Side-chain replacements in an antibody Fv directed at a mannose-6-phosphate isomerase type II C-terminal domain-containing protein

The Fv covers the partly helical C-terminal stretch of its target, a mannose-6-phosphate isomerase type II C-terminal domain-containing protein, along with neighboring strands and loops. This surface mixes aliphatic and aromatic side chains with charged ones. All structures and binding outcomes here are computed, and none has been measured.

Target sequence: MNVDSNEKVDRPWGYYINLYGDNNSGYRVKKIVVNVKGKLSLQSHDHRVEHWIIVKGEGRVIVGENCFSVGKGIHIYIPKKALHRIENIGEEDLELIETQIGDYLGEDDIIRYEDIYNRI

Starting Fv: VH: QVQLQQSGAEVKKPGESLKISCKGSGYGSTLLWVGWVRQMPGKGLEWMGIIFTVESKTRYSPSFQGQVTISADKSISTAYMQWSSLKASDTAMYYCARIDVHKLRRGGKYYDALQMIWGQGTMVTVSS VL: DIQMTQSPSTLSASVGDRVTITCRASQSIDIYLAWYQQKPGKAPKLLIYQADTLKSGVPSRFSGSESGTEFTLTISSLQPDDFATYYCQQQYEGPLTFGQGTKLEIK

This is the structural model for those sequences.
Amino acid sequence: MNVDSNEKVDRPWGYYINLYGDNNSGYRVKKIVVNVKGKLSLQSHDHRVEHWIIVKGEGRVIVGENCFSVGKGIHIYIPKKALHRIENIGEEDLELIETQIGDYLGEDDIIRYEDIYNRI
Amino acid sequence: QVQLQQSGAEVKKPGESLKISCKGSGYGSTLLWVGWVRQMPGKGLEWMGIIFTVESKTRYSPSFQGQVTISADKSISTAYMQWSSLKASDTAMYYCARIDVHKLRRGGKYYDALQMIWGQGTMVTVSS
Amino acid sequence: DIQMTQSPSTLSASVGDRVTITCRASQSIDIYLAWYQQKPGKAPKLLIYQADTLKSGVPSRFSGSESGTEFTLTISSLQPDDFATYYCQQQYEGPLTFGQGTKLEIK
């Protein structure tokens, strides 16, 4: 049983909290909080899918080729290898629940596209 | 399997404008990263620049800055290169390439490995 | 900008020979190096990326290696289809510069 849930991890755009699960369980649940004008990095994952449920605020989402606005109660599915990003476009914190599902959930399964762009 | 189809060969006169295209088709046709490469007749490969299509950010090699315009239209999976006034020295083959990124593990480190997928090229001939 | 110095410019060899082509980077590029084969009138074909990783479908007679800023493409037993021009490209830092090319000719 993983009892280390609730660890807060700060980021420039806000923070997240690991709520449940780990790499051994085949799933992980996070709460993600995005500051006003905050924007996560554009990224993709090879070994997992993600489900996002917006619980507060307003966001702009990229998933694959699609870019669209979202609000409370909206579900977003992110397939393996799909580009994705969320940006807070509202006037309050944007909050979402992220569920990761896959056979590998390590933090190193990430491509950060802006970092690559800044180098090449 | 993405396929890149470039527009057909062009024969132009100095001073004319030109816009050539590079269209992704087939499975996974999204053009996230598109690079452009020039090859003058009998010469080697020259990196011209790149577009990151998410925010239409472009970066040019210094020798091509201000000489061409790279752009993209994501809605039709197409990248472009454009000249406002061609010169005879622009005579060359122009390749586009989609750049795919993969994680690769080597020696305990992870790398963002780049793989270029090339179009067939567009021959541009500029002569009086 | 990172300069890639490729040698030799021209290489004459016979079918069955073992050949090597070298690229040297003007600064460290870690392992961000690709090798391409190009035949006249055709787009370049990726052979090797990340210095030594063979692209799927490329014959195993091709191999790559690195030592510091020096990178080597090796063809262990030259075949008729291998007569072409070869280029290295650094992929560490933009602009993503190429070597000058090596024309591999039949002796």

The prefixes H: and L: mark the binder's heavy and light chains, and unprefixed residues belong to the target. Numbering is sequential along each chain. Each design is made from, and compared with, the best so far, called the working design.

The H:W33L/H:E55D/L:E93K variant is predicted to outperform the starting Fv in binding. In CDR-H1, H:W33 touches Y113, I116, Y117 and I120, whereas the smaller leucine meets only Y117. Nearby, H:L32 gains contact with L42, and H:F52 with E114. The shortened acid H:D55 keeps the salt bridge to R85, loses that to K39 and lies near the like-charged E114. L:93 only grazes the target with either residue. Removing the bulky indole may let its neighbors settle, though no replacement is isolated here. This becomes the working design.

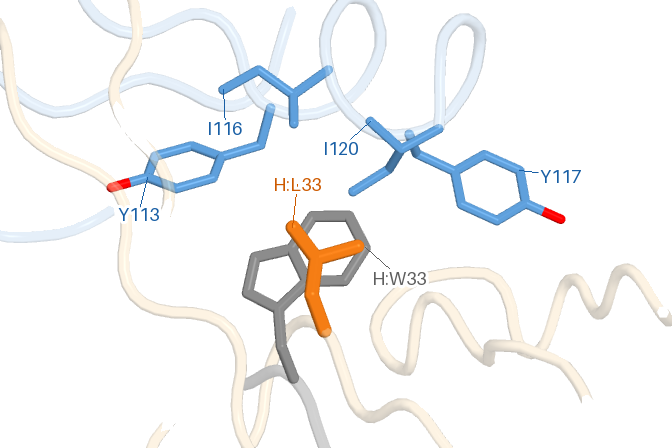
H:W33L, with the old side chain in gray, the new in orange, and target residues Y113, I116, Y117 and I120 in blue. Only one of the repeated predictions is pictured each time, with dashes for its possible hydrogen bonds; only those that persist from model to model count as bonds in the text.

In terms of predicted binding, H:V101F/H:D112L/L:Q91W leaves the Fv about on par with the working design. In CDR-H3, phenylalanine meets the same hydrophobic patch as valine (I111, Y113 and I116), and leucine takes over aspartate's contact with I116. L:91 still hydrogen-bonds to R119 through its backbone. Elsewhere, H:K103 trades its bond to I110 for bonds to D46 and D109, and L:Y32 leaves R119. The added hydrophobic bulk finds no new partners and is not kept.

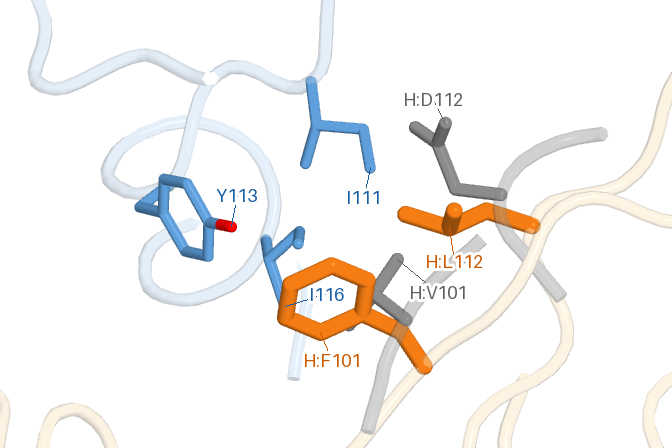
H:V101F and H:D112L beside I111, Y113 and I116.

As a result of H:Y110N/H:D112W/L:L96W, modelled affinity decreases sharply. Asparagine all but loses the tyrosine's contact with D108. H:W112 spreads over I111, R112, I116 and R119, and L:W96 bonds to the R119 backbone, but contacts from H:L32 to L42, H:L33 to Y117 and H:F52 to E114 disappear. The large rings may gain their contacts at the expense of fit elsewhere.

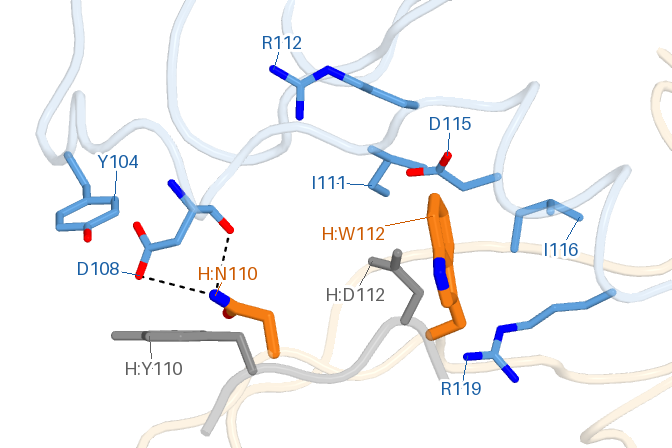
H:D112W and H:Y110N among target residues including D108, I111, R112, I116 and R119.

The H:L114E variant's computed binding parallels that of the working design. This CDR-H3 position gives up a nonpolar contact with I120 for a salt bridge with R119. The exchange appears roughly even, and leucine stays.

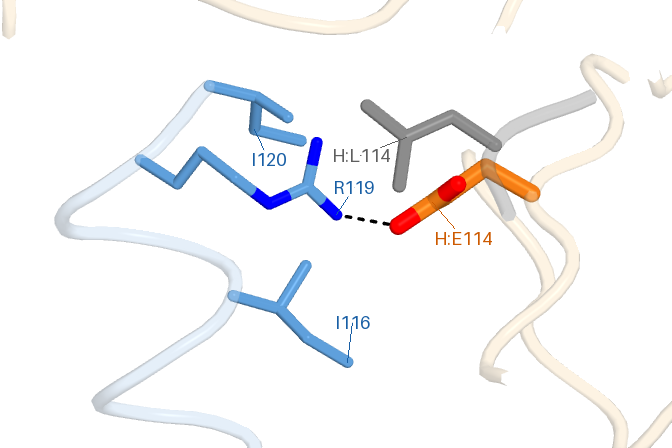
H:L114E with I116, R119 and I120.

For binding the target, H:T30V is expected to make the Fv about equal to the working design. Valine, similar in shape to threonine, still rests against E65 but cannot hydrogen-bond to it. That CDR-H1 bond therefore seems to contribute little. Threonine is retained.

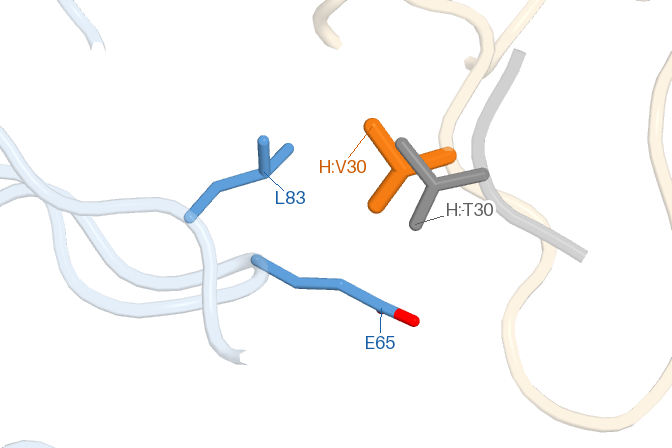
H:T30V near E65 and L83.

With the reversion H:D55E, predicted affinity holds. The longer CDR-H2 acid again reaches K39 as well as R85, while remaining close to E114. Either acid seems to serve, which suggests that the first design's gain comes from its other replacements. Aspartate stays.

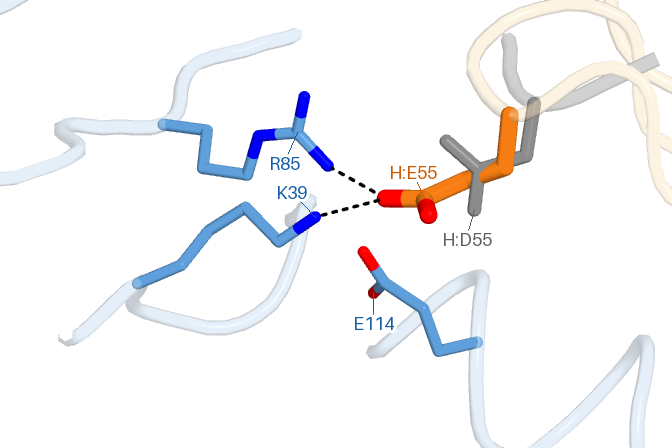
H:D55E with K39, R85 and E114.

The L:Y32R variant roughly matches the working design in modelled binding. Arginine in CDR-L1 lies against R119 as tyrosine does, but brings like charges together. New contacts from H:K103 to D46 and from H:Y110 to H47 on the target may offset any repulsion. The replacement is not carried forward.

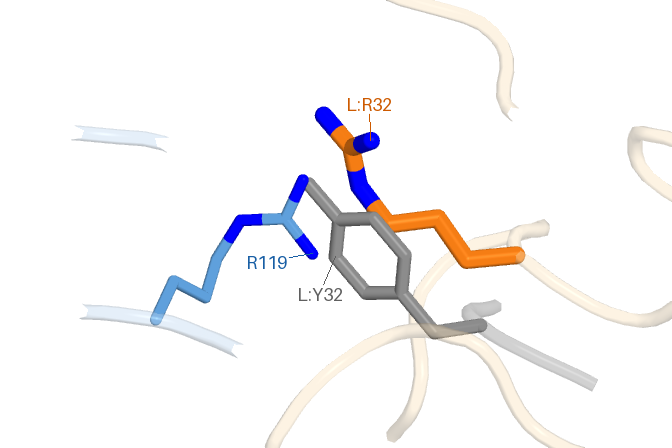
L:Y32R beside R119.

In terms of predicted binding, H:F52L makes the Fv superior to the working design. The CDR-H2 phenylalanine touches L42, Y113, E114 and Y117, while leucine keeps only Y117, so the contacts alone do not explain the gain. A medium-sized aliphatic side chain may fit beside Y117 more easily than a rigid ring. H:F52L joins the working design.

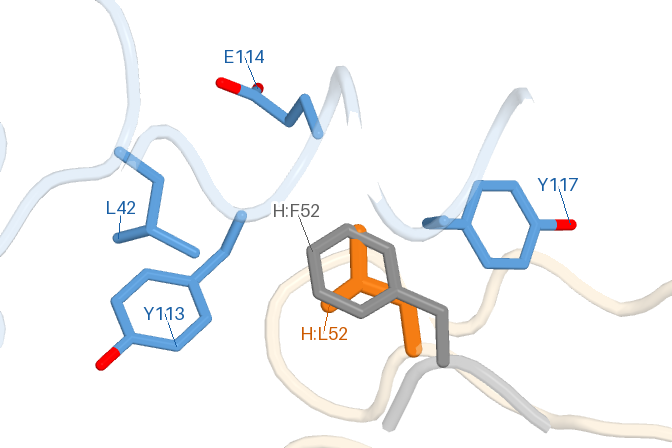
H:F52L with L42, Y113, E114 and Y117.

Following H:I50K/H:D55Y/L:G94T, computed affinity falls steeply. H:K50 adds hydrogen bonds to the Y117 and I120 backbones, but places a charge where isoleucine offers I120 a nonpolar surface. H:Y55 exchanges the R85 salt bridge for hydrogen bonds to R85 and E114, and L:T94 adds a bond to the I120 backbone. Meanwhile H:R59 loses its hold on Y117 and N118. The new bonds plausibly fail to repay these losses and the cost of shielding lysine from water.

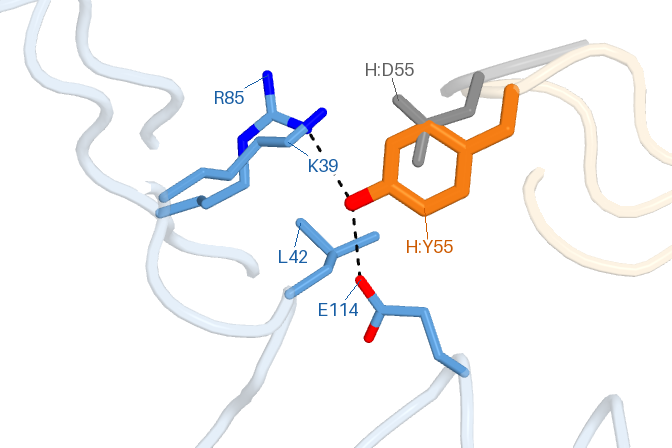
H:D55Y with K39, L42, R85 and E114.

The H:D55E/H:R59M/H:V101W variant is predicted to underperform the working design by a wide margin. Methionine stays against Y117 and N118 but lacks arginine's hydrogen bond to the Y117 backbone. Tryptophan meets the same patch as valine with far more bulk. Since H:D55E, which regains K39, is neutral when tried alone, the lost bond or crowding at H:101 is the likelier cause.

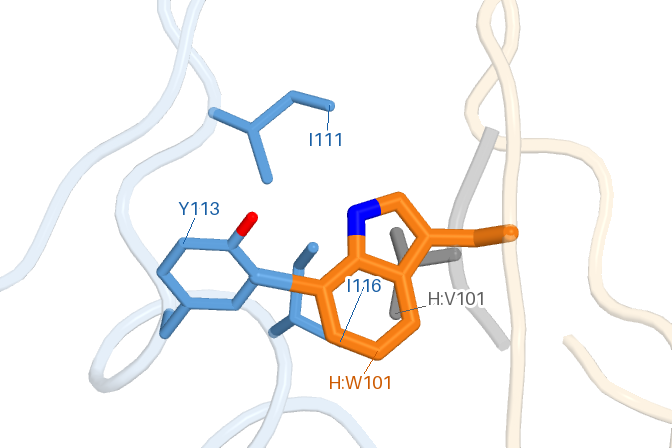
H:V101W against I111, Y113 and I116.

As a binder, the Fv carrying H:I50V/H:L52V/L:L96I is modelled as far inferior to the working design. H:50 shifts its contact from I120 to Y117, while H:V52 still meets Y117 and L:I96 still meets I120. Shorter or differently branched side chains may enclose I120 less well, but these modest contact changes do not account for so large a loss.

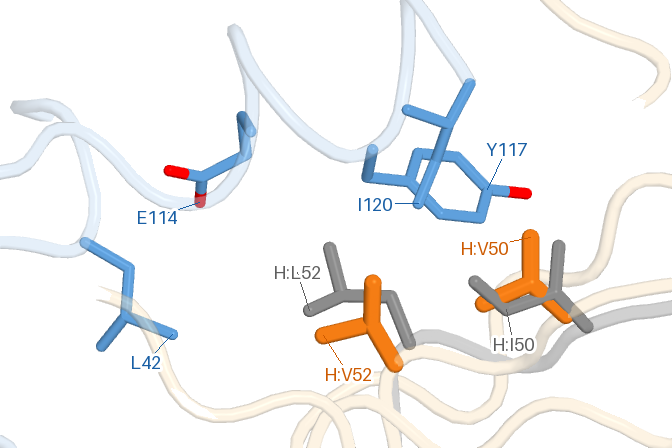
H:I50V and H:L52V with L42, E114, Y117 and I120.

As a result of H:L33Y/H:L52F/L:Y92M, expected affinity decreases. H:Y33 adds contacts with Y113 and I116 and bonds to the Y113 backbone, while H:F52 recovers L42, Y113 and E114. L:92 keeps its backbone bond to R119. Restoring phenylalanine undoes a favorable replacement and may suffice to explain the decline, so the effect of tyrosine remains uncertain.

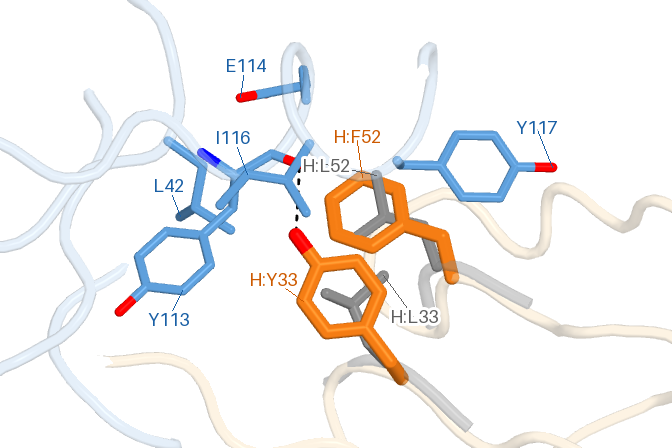
H:L52F and H:L33Y with L42, Y113, E114, I116 and Y117.

The H:L32V/H:L52F/H:K103I variant's predicted binding falls far short of the working design's. Valine keeps L83 and Y113 but no longer reaches L42. H:I103 keeps I111 but cannot make lysine's hydrogen bond to the I110 backbone. H:F52 regains its broader contacts, and H:K57 now pairs with E114 while approaching the like-charged K39. The losses at H:32 and H:103 may compound the cost of phenylalanine.

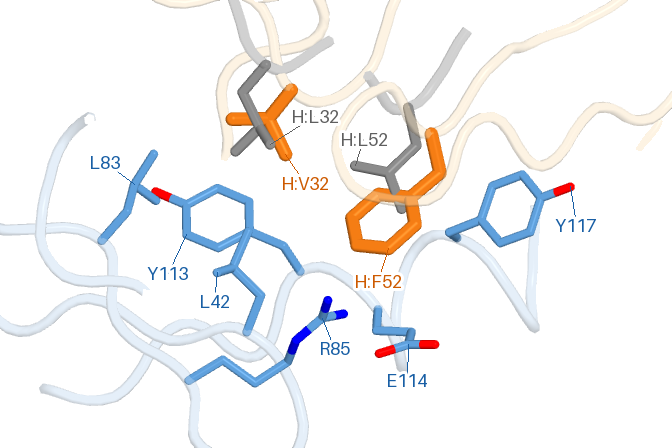
H:L52F and H:L32V with L42, L83, R85, Y113, E114 and Y117.

In computed binding, H:G28N/H:D112L/L:G94E makes the Fv much inferior to the working design. H:28 has no stable target contact before or after, and H:L112 only brushes I111, I116 and R119. L:E94 bonds to Y117 but loses glycine's backbone-to-backbone bond with R119. The Fv shifts on the target, taking H:L33 and H:L52 off Y117 and H:I50 off I120. Because H:D112L is tolerated in an earlier combination, suspicion falls on the CDR-L3 replacement, though it is not tested alone.

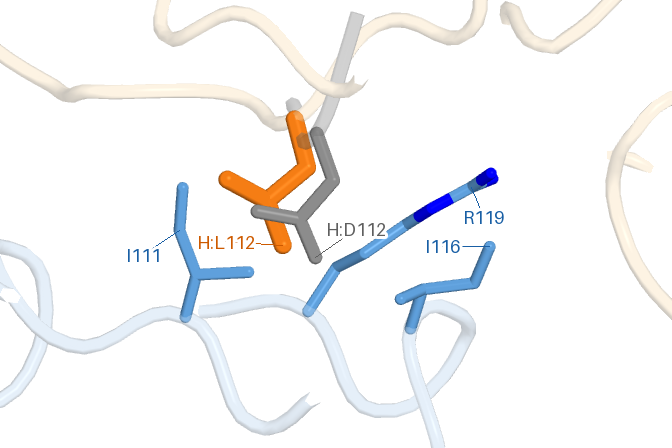
H:D112L near I111, I116 and R119.

The best design overall carries H:W33L/H:F52L/H:E55D/L:E93K. It is predicted to bind far better than the starting Fv, and its interface is modelled with confidence.

Final Fv: VH: QVQLQQSGAEVKKPGESLKISCKGSGYGSTLLLVGWVRQMPGKGLEWMGIILTVDSKTRYSPSFQGQVTISADKSISTAYMQWSSLKASDTAMYYCARIDVHKLRRGGKYYDALQMIWGQGTMVTVSS VL: DIQMTQSPSTLSASVGDRVTITCRASQSIDIYLAWYQQKPGKAPKLLIYQADTLKSGVPSRFSGSESGTEFTLTISSLQPDDFATYYCQQQYKGPLTFGQGTKLEIK

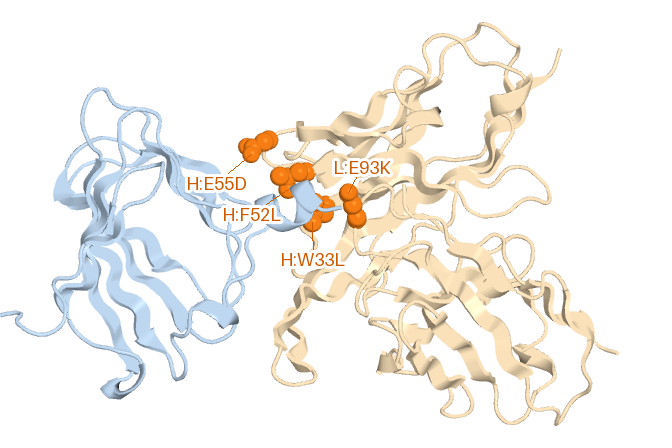
The whole final complex, with the target in pale blue, the binder in pale orange and the side chains that differ from the start as orange spheres.

Against this target, the predictions favor moderately sized aliphatic side chains on the hydrophobic surface: H:L33 and H:L52 at Y117, H:I50 and L:L96 at I120, H:L32 at L42, L83 and Y113, and H:V101 at I111, Y113 and I116. Of these, only leucine at H:52 is supported by an isolated replacement. Around this core, they favor keeping an acid at H:55 for R85, the donors H:R59 and H:K103 for the target backbone, and glycine at L:94, where the CDR-L3 backbone holds R119. H:30, H:114 and L:32 tolerate the replacements tried, without gain.

The predictions disfavor phenylalanine at H:52. On the weaker evidence of combined replacements, they also disfavor tryptophan at H:101, H:112 or L:96, a charge at H:50 or L:94, and trimming H:32, H:50 or H:52 to valine. Additional contacts do not by themselves signal better predicted binding.